# Fitting a minibinder to a dehydrogenase domain

The target is a bacterial 3-hydroxyacyl-CoA dehydrogenase C-terminal domain-containing protein: MPQNKQMASLIETKLSAALFRECLALVEDGIASPEDIDTVVKNTIGRRLAVGGPFEIWEQIGWDLVQTIAGELFKEISNSEEPMDLLRNRVNSGQLGVETGSGFYEWSKEDIVEIRQRFDGSGTEDSIGGVHQ

The starting binder has 93 residues: SRLRELFESEDAVPIAAQLLGGISPEEIAEIFFDTYDEGPDTFEEAADRAFVRLTDALKERGIKSNPKALRVIVISLVSDLLILDRRERRRRQ

Folding the sequences together gives this model.
């Protein structure tokens, strides 16, 4: 068991970074829009992970199938060690997100109020990895 | 038959049809289920066969596709079939 908050923070940071890298890769490769990705995550993976951990899910599938499927899927996911030009271009254009009113999305003041209420109501924080929280 | 019904009801099939544009969920399900029924194959062989057939179907319809997206869609749908097949066999036993 994680004995302290430091272990939980390490796990969260690594998993969040892996998710973030793949989300950026999906956009960079022209496979999906940020809106599509947010929708899919919220309605599929996110819901399933709220009720069963990844290892519980893979135990149900069976490790022989998981090994076979992973052998093909790992060839298709990003192993980039640098942030994509997609992200760099957004930052260089001053499209930083909520603070500037635009990023991958456009943000009105009403939009910002709504999303803050959603995160406050859910009990989750708006942070990446929890490294500086 | 039951496996086919379960596969056709997976959200992944309509999502794939939307991403590819101009091909119906029913056509996608037919390609993937028929490819799967031709077994036995390794996963790689099944995925490669499905990729060729889907590529050909898109060409026949004049649909341009992103090869990276197409490869991931194929792997995802074959994976879904394998997982469903195992579940259905367990349910019967």
């Amino acid at each position: 068991m994680p004995q302290n908050k430091q272990m939980a923070s390490l796990i969260e940071t690594k998993l969040s970074a892996a998710l973030f890298r793949e989300c950026l890769a999906l956009v960079e490769d022209g496979i999906a829009s940020p809106e599509d990705i947010d929708t899919v995550v919220k309605n599929t993976i996110g819901r399933r992970l709220a009720v069963g951990g990844p290892f519980e899910i893979w135990e149900q599938i069976g490790w022989d199938l998981v090994q076979t499927i992973a052998g093909e899927l790992f060839k298709e996911i990003s192993n980039s060690e640098e942030p994509m030009d997609l992200l760099r271009n957004r930052v260089n254009s001053g499209q930083l997100g909520v603070e500037t009113g635009s990023g991958f999305y456009e943000w009105s003041k009403e939009d910002i109020v709504e999303i803050r209420q959603r995160f406050d109501g859910s009990g989750t924080e708006d942070s990446i990895g929890g490294v500086h929280q | 038959s039951r496996l086919r019904e379960l596969f056709e009801s997976e959200d992944a099939v309509p999502i794939a049809a939307q991403l590819l544009g101009g091909i119906s969920p029913e056509e996608i399900a037919e390609i993937f289920f028929d490819t799967y029924d031709e077994g036995p194959d390794t996963f790689e062989e099944a995925a490669d066969r499905a990729f060729v057939r889907l590529t050909d179907a898109l060409k026949e319809r004049g649909i341009k596709s992103n090869p990276k997206a197409l490869r991931v869609i194929v792997i995802s749908l074959v994976s879904d079939l394998l997982i469903l097949d195992r579940r259905e066999r367990r349910r019967r036993q």

The target site is mostly helical, with hydrophobic Ile31, Ile61, Leu65, Ile69 and Leu73 among acidic Asp29, Asp36, Asp64, Glu72 and Glu76. The binder meets it mainly through helix 5, with support from helix 4. All structures and binding effects here are inferred by computation, not observed.

Each step mutates the reference, meaning the best design so far, and is judged against it. Residues below are the binder's unless marked as the target's.

## Along helix 5

What does p.Phe43Asp/p.Lys68Arg/p.Ile75Asn do? Phe43 rests on target Thr68, Ile69 and Glu72, Lys68 pairs with target Asp29, and Ile75 covers target Glu72, Leu73 and Glu76.

Prediction: Binding is predicted to be much weaker. The binder can no longer be placed reliably, so its new contacts are unknown. Losing two hydrophobic side chains while adding an acid near target Glu72 is a plausible cause.

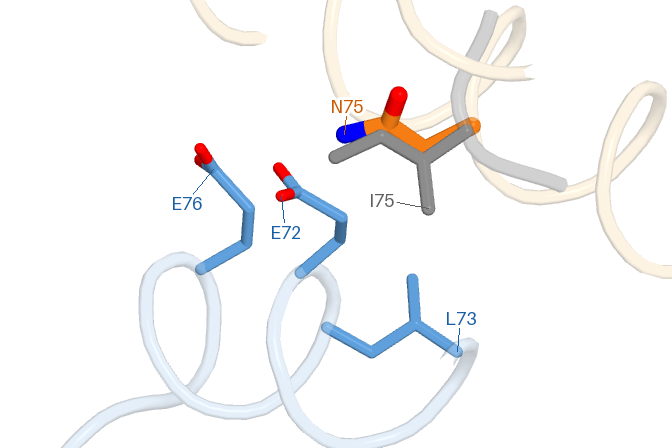
The p.Ile75Asn site, with the old side chain gray, the new one orange, and target Glu72, Leu73 and Glu76 blue. In every panel, a dashed line is a polar contact in that particular model; the text counts only contacts that most of the models share.

How does p.Ile83Val/p.Arg86Asp fare? Ile83 touches target Ile61 and Ile69. Arg86 forms a salt bridge with target Asp64, hydrogen-bonds to the target's Ile61 backbone and lies against its Leu65.

Prediction: The pair is predicted to be harmful. Val83 only grazes the target, and Asp86 keeps just target Leu65. Shorter reach and reversed charge probably both contribute.

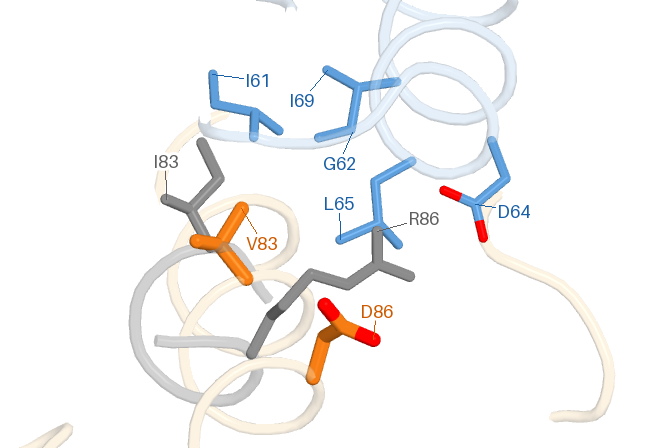
Mutations p.Ile83Val/p.Arg86Asp with target Ile61, Asp64, Leu65 and Ile69.

## Helices 2 to 4 and their neighbours

What about p.Gln18Arg, where the helix 2 glutamine has no lasting target contact?

Prediction: This mutation is predicted to strengthen binding and enters the reference. Arg18 forms a salt bridge with target Asp36, although Arg71 loses its own with target Glu76. A long, positive side chain likely suits this acidic spot.

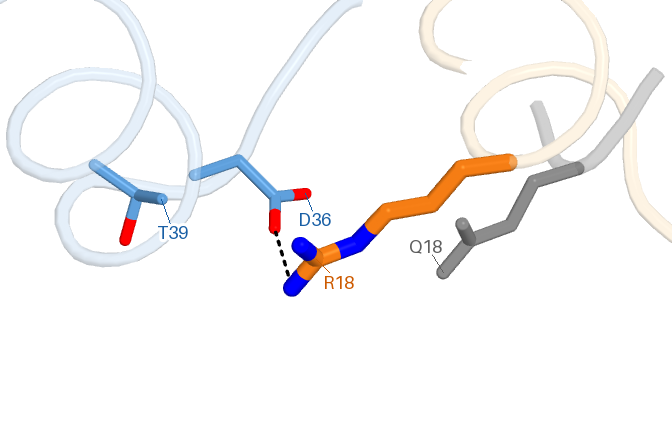
Mutation p.Gln18Arg beside target Asp36 and Thr39.

What follows from p.Ala17His/p.Phe33Ala/p.Phe43Met? Of these, only Phe43 steadily touches the target, at Thr68 and Glu72.

Prediction: The design is much less likely to bind, by the model. Met43 meets target Thr68 and Ile69, His17 and Ala33 make no stable contact, and Leu82 leaves target Leu65. The contacts explain little; removing Phe33 may disturb the binder's fold.

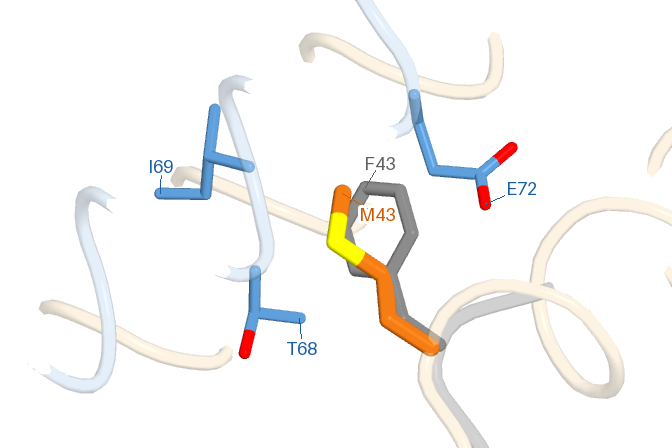
Mutation p.Phe43Met with target Thr68, Ile69 and Glu72.

And p.Phe43Met/p.Val72Leu? Phe43 again starts on target Thr68 and Glu72, while Val72, in helix 5, touches target Glu76.

Prediction: Predicted binding is stronger, making this the reference. Met43 keeps both contacts and adds target Ile69, and Leu72 reaches target Ile31. Better hydrophobic packing is the likely reason, though neither mutation can be credited alone.

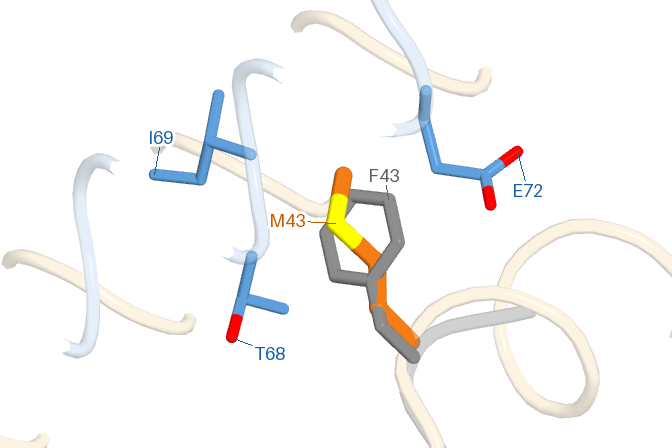
Target Thr68, Ile69 and Glu72 around p.Phe43Met.

## The middle of helix 5

What happens with p.Ile75Arg/p.Arg86His? Ile75 lies across target Glu72, Leu73 and Glu76, and Arg86 holds target Ile61, Asp64 and Leu65.

Prediction: The step is predicted to weaken binding greatly. Arg75 bridges to both glutamates but gives up target Leu73. His86 retains only target Leu65, which Leu82 loses. The new charge pairs apparently cannot repay these losses.

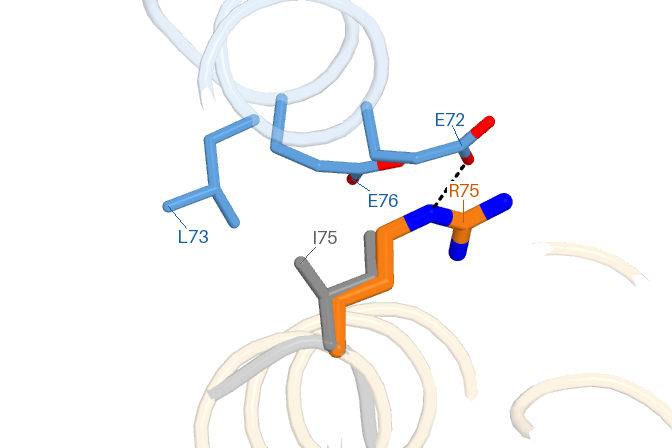
Mutation p.Ile75Arg with target Glu72, Leu73 and Glu76.

How does p.Ala69Gln/p.Arg71Tyr/p.Leu72Ile compare? Ala69 and Leu72 touch target Ile31, and Arg71 is once more paired with target Glu76.

Prediction: Binding is less likely, by the model. Gln69 adds a hydrogen bond to the target's Ile31 backbone, and Leu19 gains target Asp36. However, Tyr71 cannot form the salt bridge, and Ile72 shifts from target Ile31 to target Glu76, which Ile75 loses. Those changes may outweigh the gains.

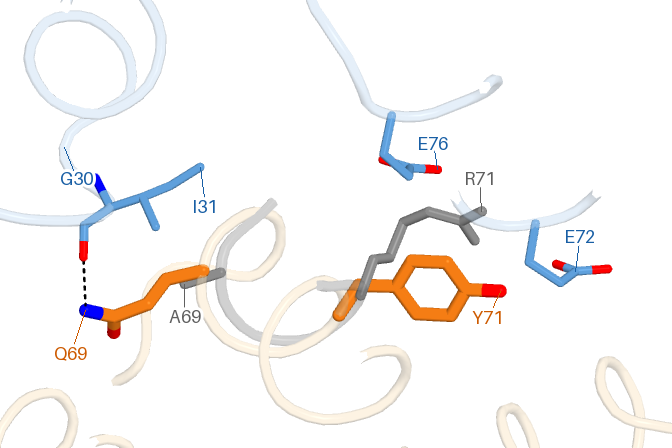
Mutations p.Ala69Gln/p.Arg71Tyr with target Gly30, Ile31, Glu72 and Glu76.

What does p.Arg71Lys/p.Ser79Ile change? Arg71 pairs with target Glu76, and Ser79 sits against target Ile69.

Prediction: Predicted binding is weaker. Lys71 preserves the salt bridge and Ile79 adds target Leu73, but Met43 loses target Ile69, and Ile75 loses target Glu72 and Leu73. The bulkier residue at 79 may displace its neighbours.

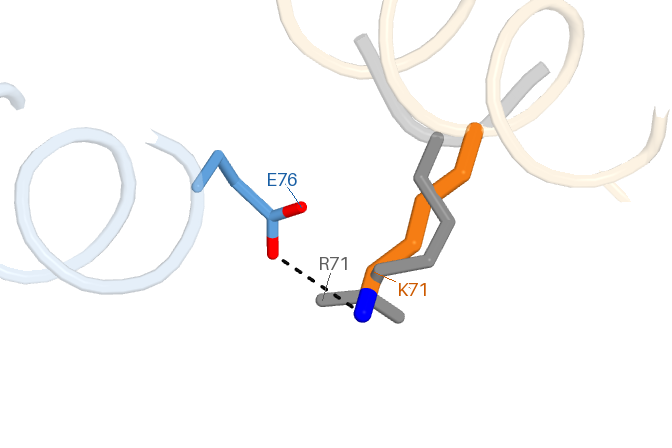
Mutation p.Arg71Lys beside target Glu76.

## The helix 2 edge

Does p.Leu19Met matter, given that Leu19 brushes target Ile31?

Prediction: It is predicted to be harmless, with no clear gain, so the reference stays. Met19 makes the same light contact. Arg18 loses its bridge to target Asp36, suggesting that this pairing need not be fixed in place.

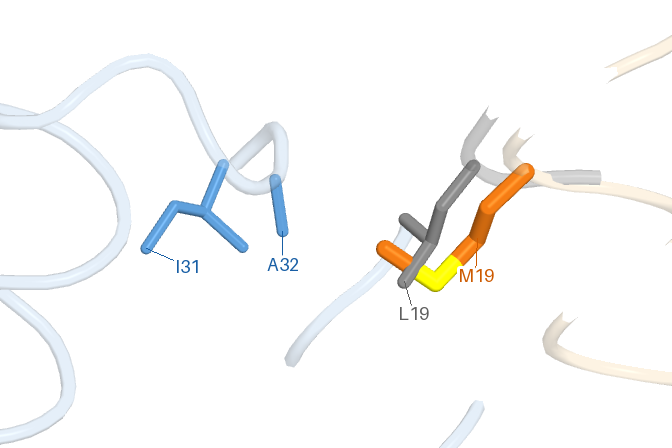
Mutation p.Leu19Met near target Ile31 and Ala32.

What comes of p.Ile15Phe/p.Arg86Tyr? Ile15 grazes target Val40, while Arg86 engages target Ile61, Asp64 and Leu65.

Prediction: Together they are predicted to be very harmful. Phe15 settles onto target Val40, but Tyr86 keeps only target Leu65. Aromatic packing seems a poor substitute for arginine's salt bridge and hydrogen bond.

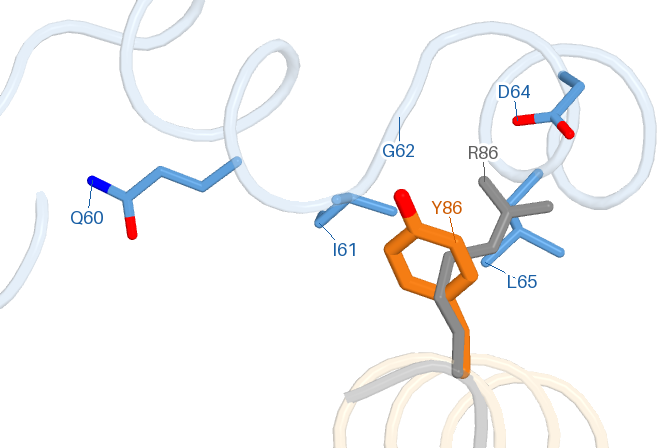
Mutation p.Arg86Tyr with target Gln60, Ile61, Asp64 and Leu65.

## Facing target Glu72 and Leu73

What is the effect of p.Arg18His/p.Met43His/p.Ile75His? Arg18 pairs with target Asp36, Met43 covers target Thr68, Ile69 and Glu72, and Ile75 covers target Glu72, Leu73 and Glu76.

Prediction: The histidines are predicted to weaken binding. His18 hydrogen-bonds to target Asp36 and Leu19 gains target Ala32, but His43 loses target Ile69 and His75 keeps only target Glu72. Polar rings probably match the hydrophobic patch poorly.

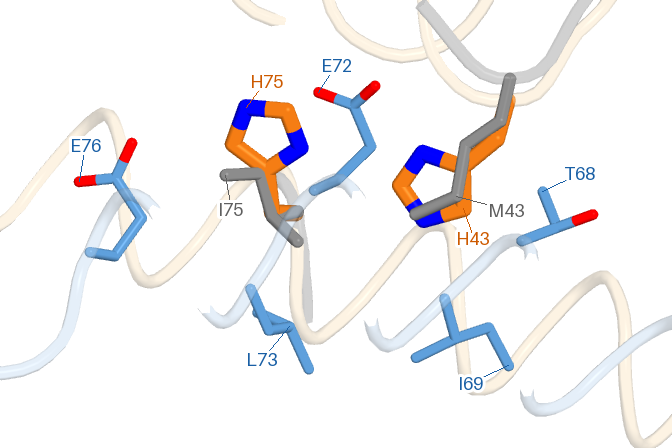
Mutations p.Met43His/p.Ile75His with target Thr68, Ile69, Glu72, Leu73 and Glu76.

What if p.Met43Phe/p.Ile75Ala replaces the same two residues over target Ile69, Glu72 and Leu73?

Prediction: This design is less likely to bind, by the model. Phe43 keeps all of methionine's partners, whereas Ala75 scarcely reaches target Leu73. Alanine appears too small to fill the space.

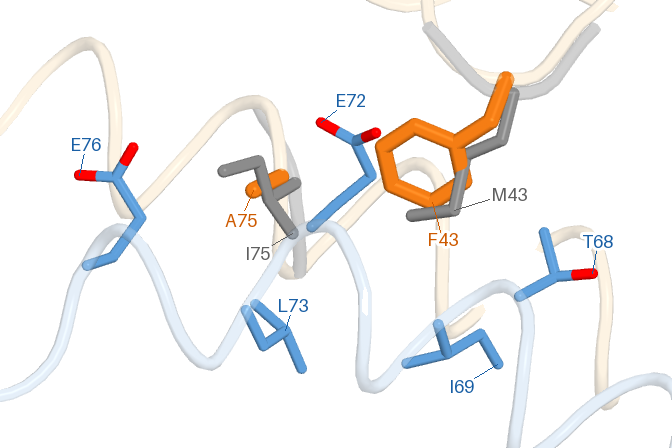
Target Thr68, Ile69, Glu72, Leu73 and Glu76 around p.Met43Phe/p.Ile75Ala.

Where does p.Leu19Met/p.Phe32Ala/p.Ile75Leu lead? Leu19 skims target Ile31, Phe32 in helix 3 has no stable target contact, and Ile75 spans target Glu72, Leu73 and Glu76.

Prediction: The combination is predicted to be helpful and becomes the reference. Leu75 holds target Leu73 and Glu76, and Leu72 gains target Glu76. Met19 and Ala32 add no contacts. Leucine's shape may fit better at 75, but its effect is not isolated.

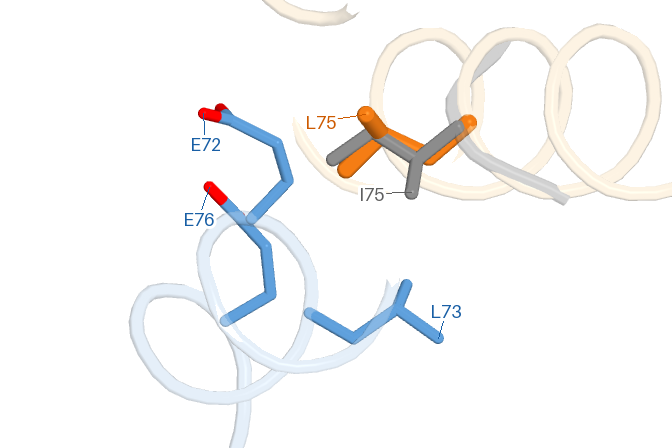
Mutation p.Ile75Leu with target Glu72, Leu73 and Glu76.

## From target Ile31 to target Ile69

How does the interface respond to p.Ala69Trp/p.Ser79Ile? These small residues touch target Ile31 and Ile69, respectively.

Prediction: Predicted binding is far weaker. Both contacts persist and Ile79 adds target Leu73, yet Asn66 loses its hydrogen bonds to the backbone of target Asp29 and Gly30, and Lys68 no longer lies against target Asp29. The added bulk may push this edge apart.

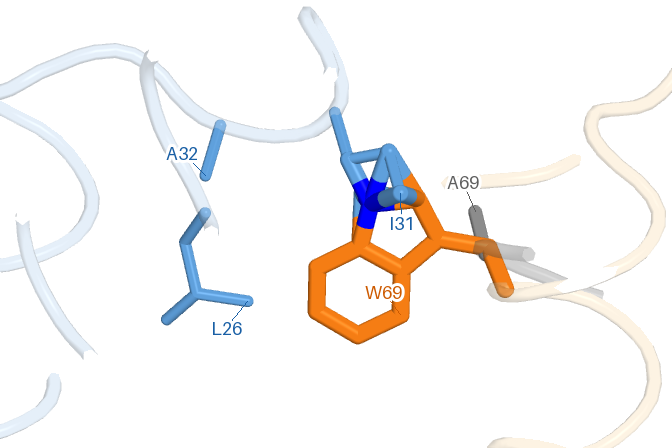
Mutation p.Ala69Trp near target Leu26, Ile31 and Ala32.

What about p.Met43His/p.Ala69Met/p.Arg86Ile? Met43 contacts target Thr68, Ile69 and Glu72, Ala69 meets target Ile31, and Arg86 holds target Asp64 and Leu65.

Prediction: By the model, binding is much less likely, and no dependable arrangement of the complex emerges. Polarity at 43, crowding at 69 and lost charge at 86 could each contribute.

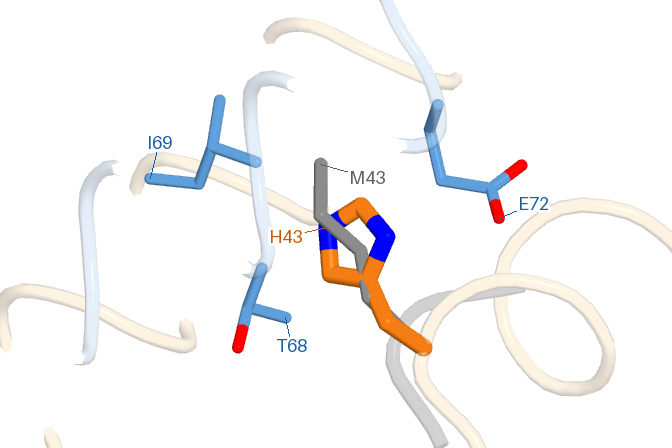
Mutation p.Met43His with target Thr68, Ile69 and Glu72.

## The acidic rim and its surroundings

What does p.Glu44Lys do? Glu44, in helix 4, lies against target Glu72, bringing like charges together.

Prediction: Predicted binding is about the same, and the reference stands. Lys44 touches target Glu72 without forming a salt bridge, so charge here probably matters little.

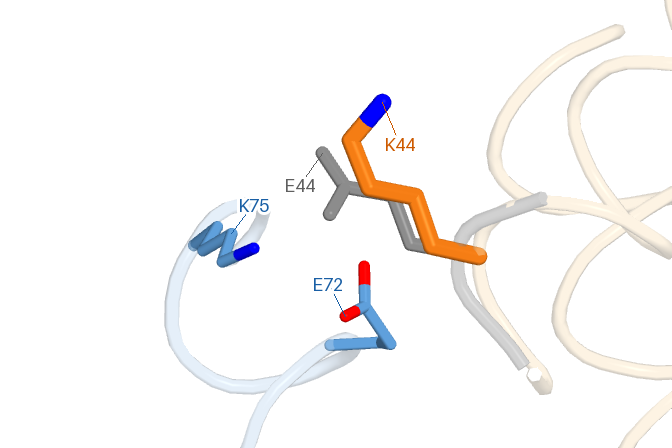
Mutation p.Glu44Lys beside target Glu72 and Lys75.

How does p.Met19Lys/p.Leu72Val/p.Arg86Glu fare? Met19 brushes target Ile31, Leu72 touches target Ile31 and Glu76, and Arg86 engages target Asp64 and Leu65.

Prediction: The step is predicted to be harmful. Lys19 pairs with target Asp36 and Ile15 gains target Val40, but Val72 loses steady contact and Glu86 keeps only target Leu65. Gains on helix 2 may partly offset losses on helix 5.

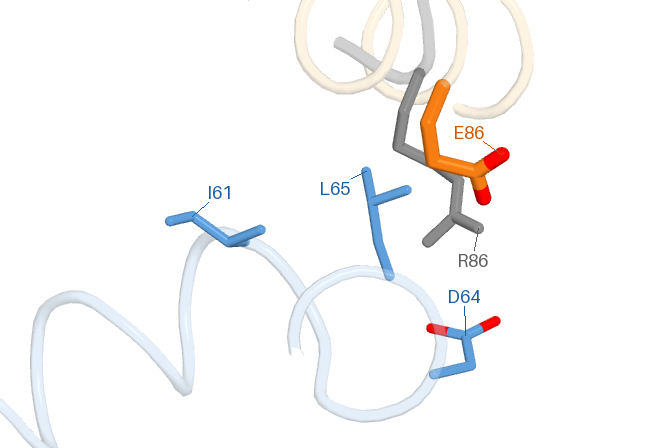
Mutation p.Arg86Glu with target Ile61, Asp64 and Leu65.

What results from p.Arg18Ala/p.Leu72Val/p.Leu75Phe? Arg18 now only grazes target Asp36, Leu72 contacts target Ile31 and Glu76, and Leu75 contacts target Leu73 and Glu76.

Prediction: These mutations are predicted to weaken binding sharply. Phe75 adds target Glu72, but Ala18 has no lasting contact and Val72 hardly reaches target Ile31. Lost charge, lost packing or an oversized ring could be responsible.

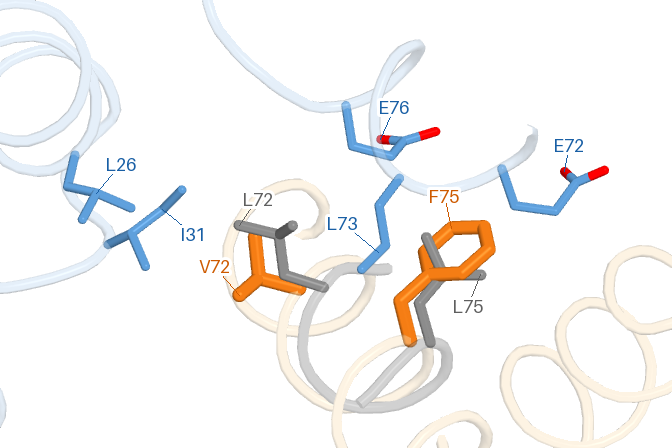
Mutations p.Leu72Val/p.Leu75Phe with target Ile31, Glu72, Leu73 and Glu76.

Does p.Ser9Gly affect binding? Ser9 sits in helix 1 without a steady target contact.

Prediction: The mutation is predicted to be harmless but no better, and is not kept. Gly9 also stays clear of the target, which likely explains the result.

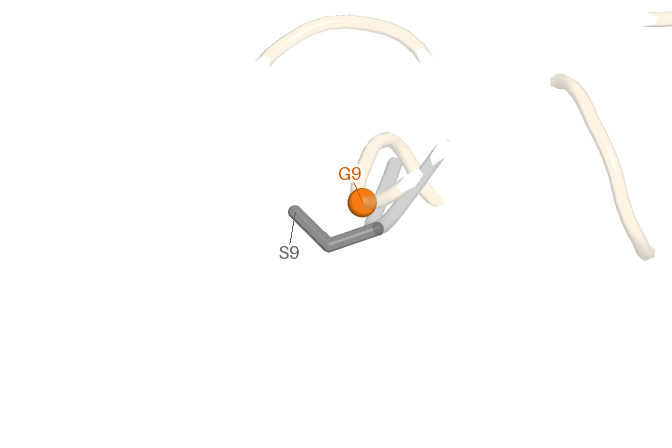
Mutation p.Ser9Gly, with no target residue near enough to draw.

## The whole interface

The best design carries p.Gln18Arg/p.Leu19Met/p.Phe32Ala/p.Phe43Met/p.Val72Leu/p.Ile75Leu. Its interface is confidently modelled, and its predicted binding is much stronger than at the start.

Its sequence is: SRLRELFESEDAVPIAARMLGGISPEEIAEIAFDTYDEGPDTMEEAADRAFVRLTDALKERGIKSNPKALRLIVLSLVSDLLILDRRERRRRQ

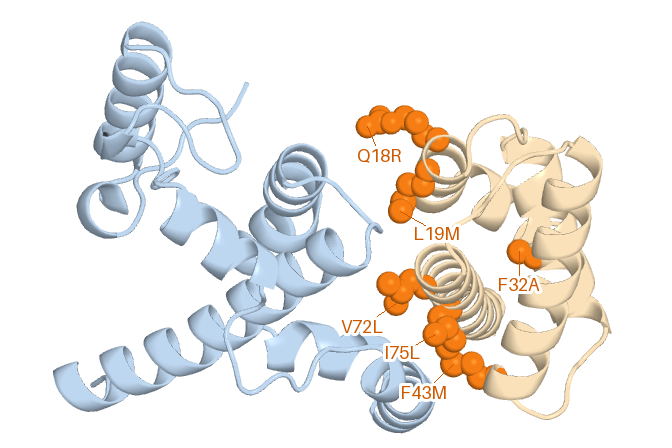
The final complex, with the target pale blue, the binder pale orange and side chains that differ from the start as orange spheres.

The predictions favor medium-sized hydrophobic side chains at the centre: Met43 on target Ile69, Leu72 on target Ile31, Leu75 on target Leu73, and Ile83 on target Ile61 and Ile69. Around them, they favor positive residues facing acids: Arg86 with target Asp64, Lys68 with target Asp29, Arg71 with target Glu76, and Arg18 near target Asp36. Only Arg18 shows a predicted benefit on its own, although its salt bridge does not persist. Small residues at 69 and 79 appear to leave room for neighbouring contacts, including Asn66's hydrogen bonds to the target backbone.

The predictions disfavor replacing Arg86, placing polar residues at 43 or 75, shortening 72, 75 or 83, and enlarging 69 or 79. These warnings all come from combined mutations, so each position's share remains an inference.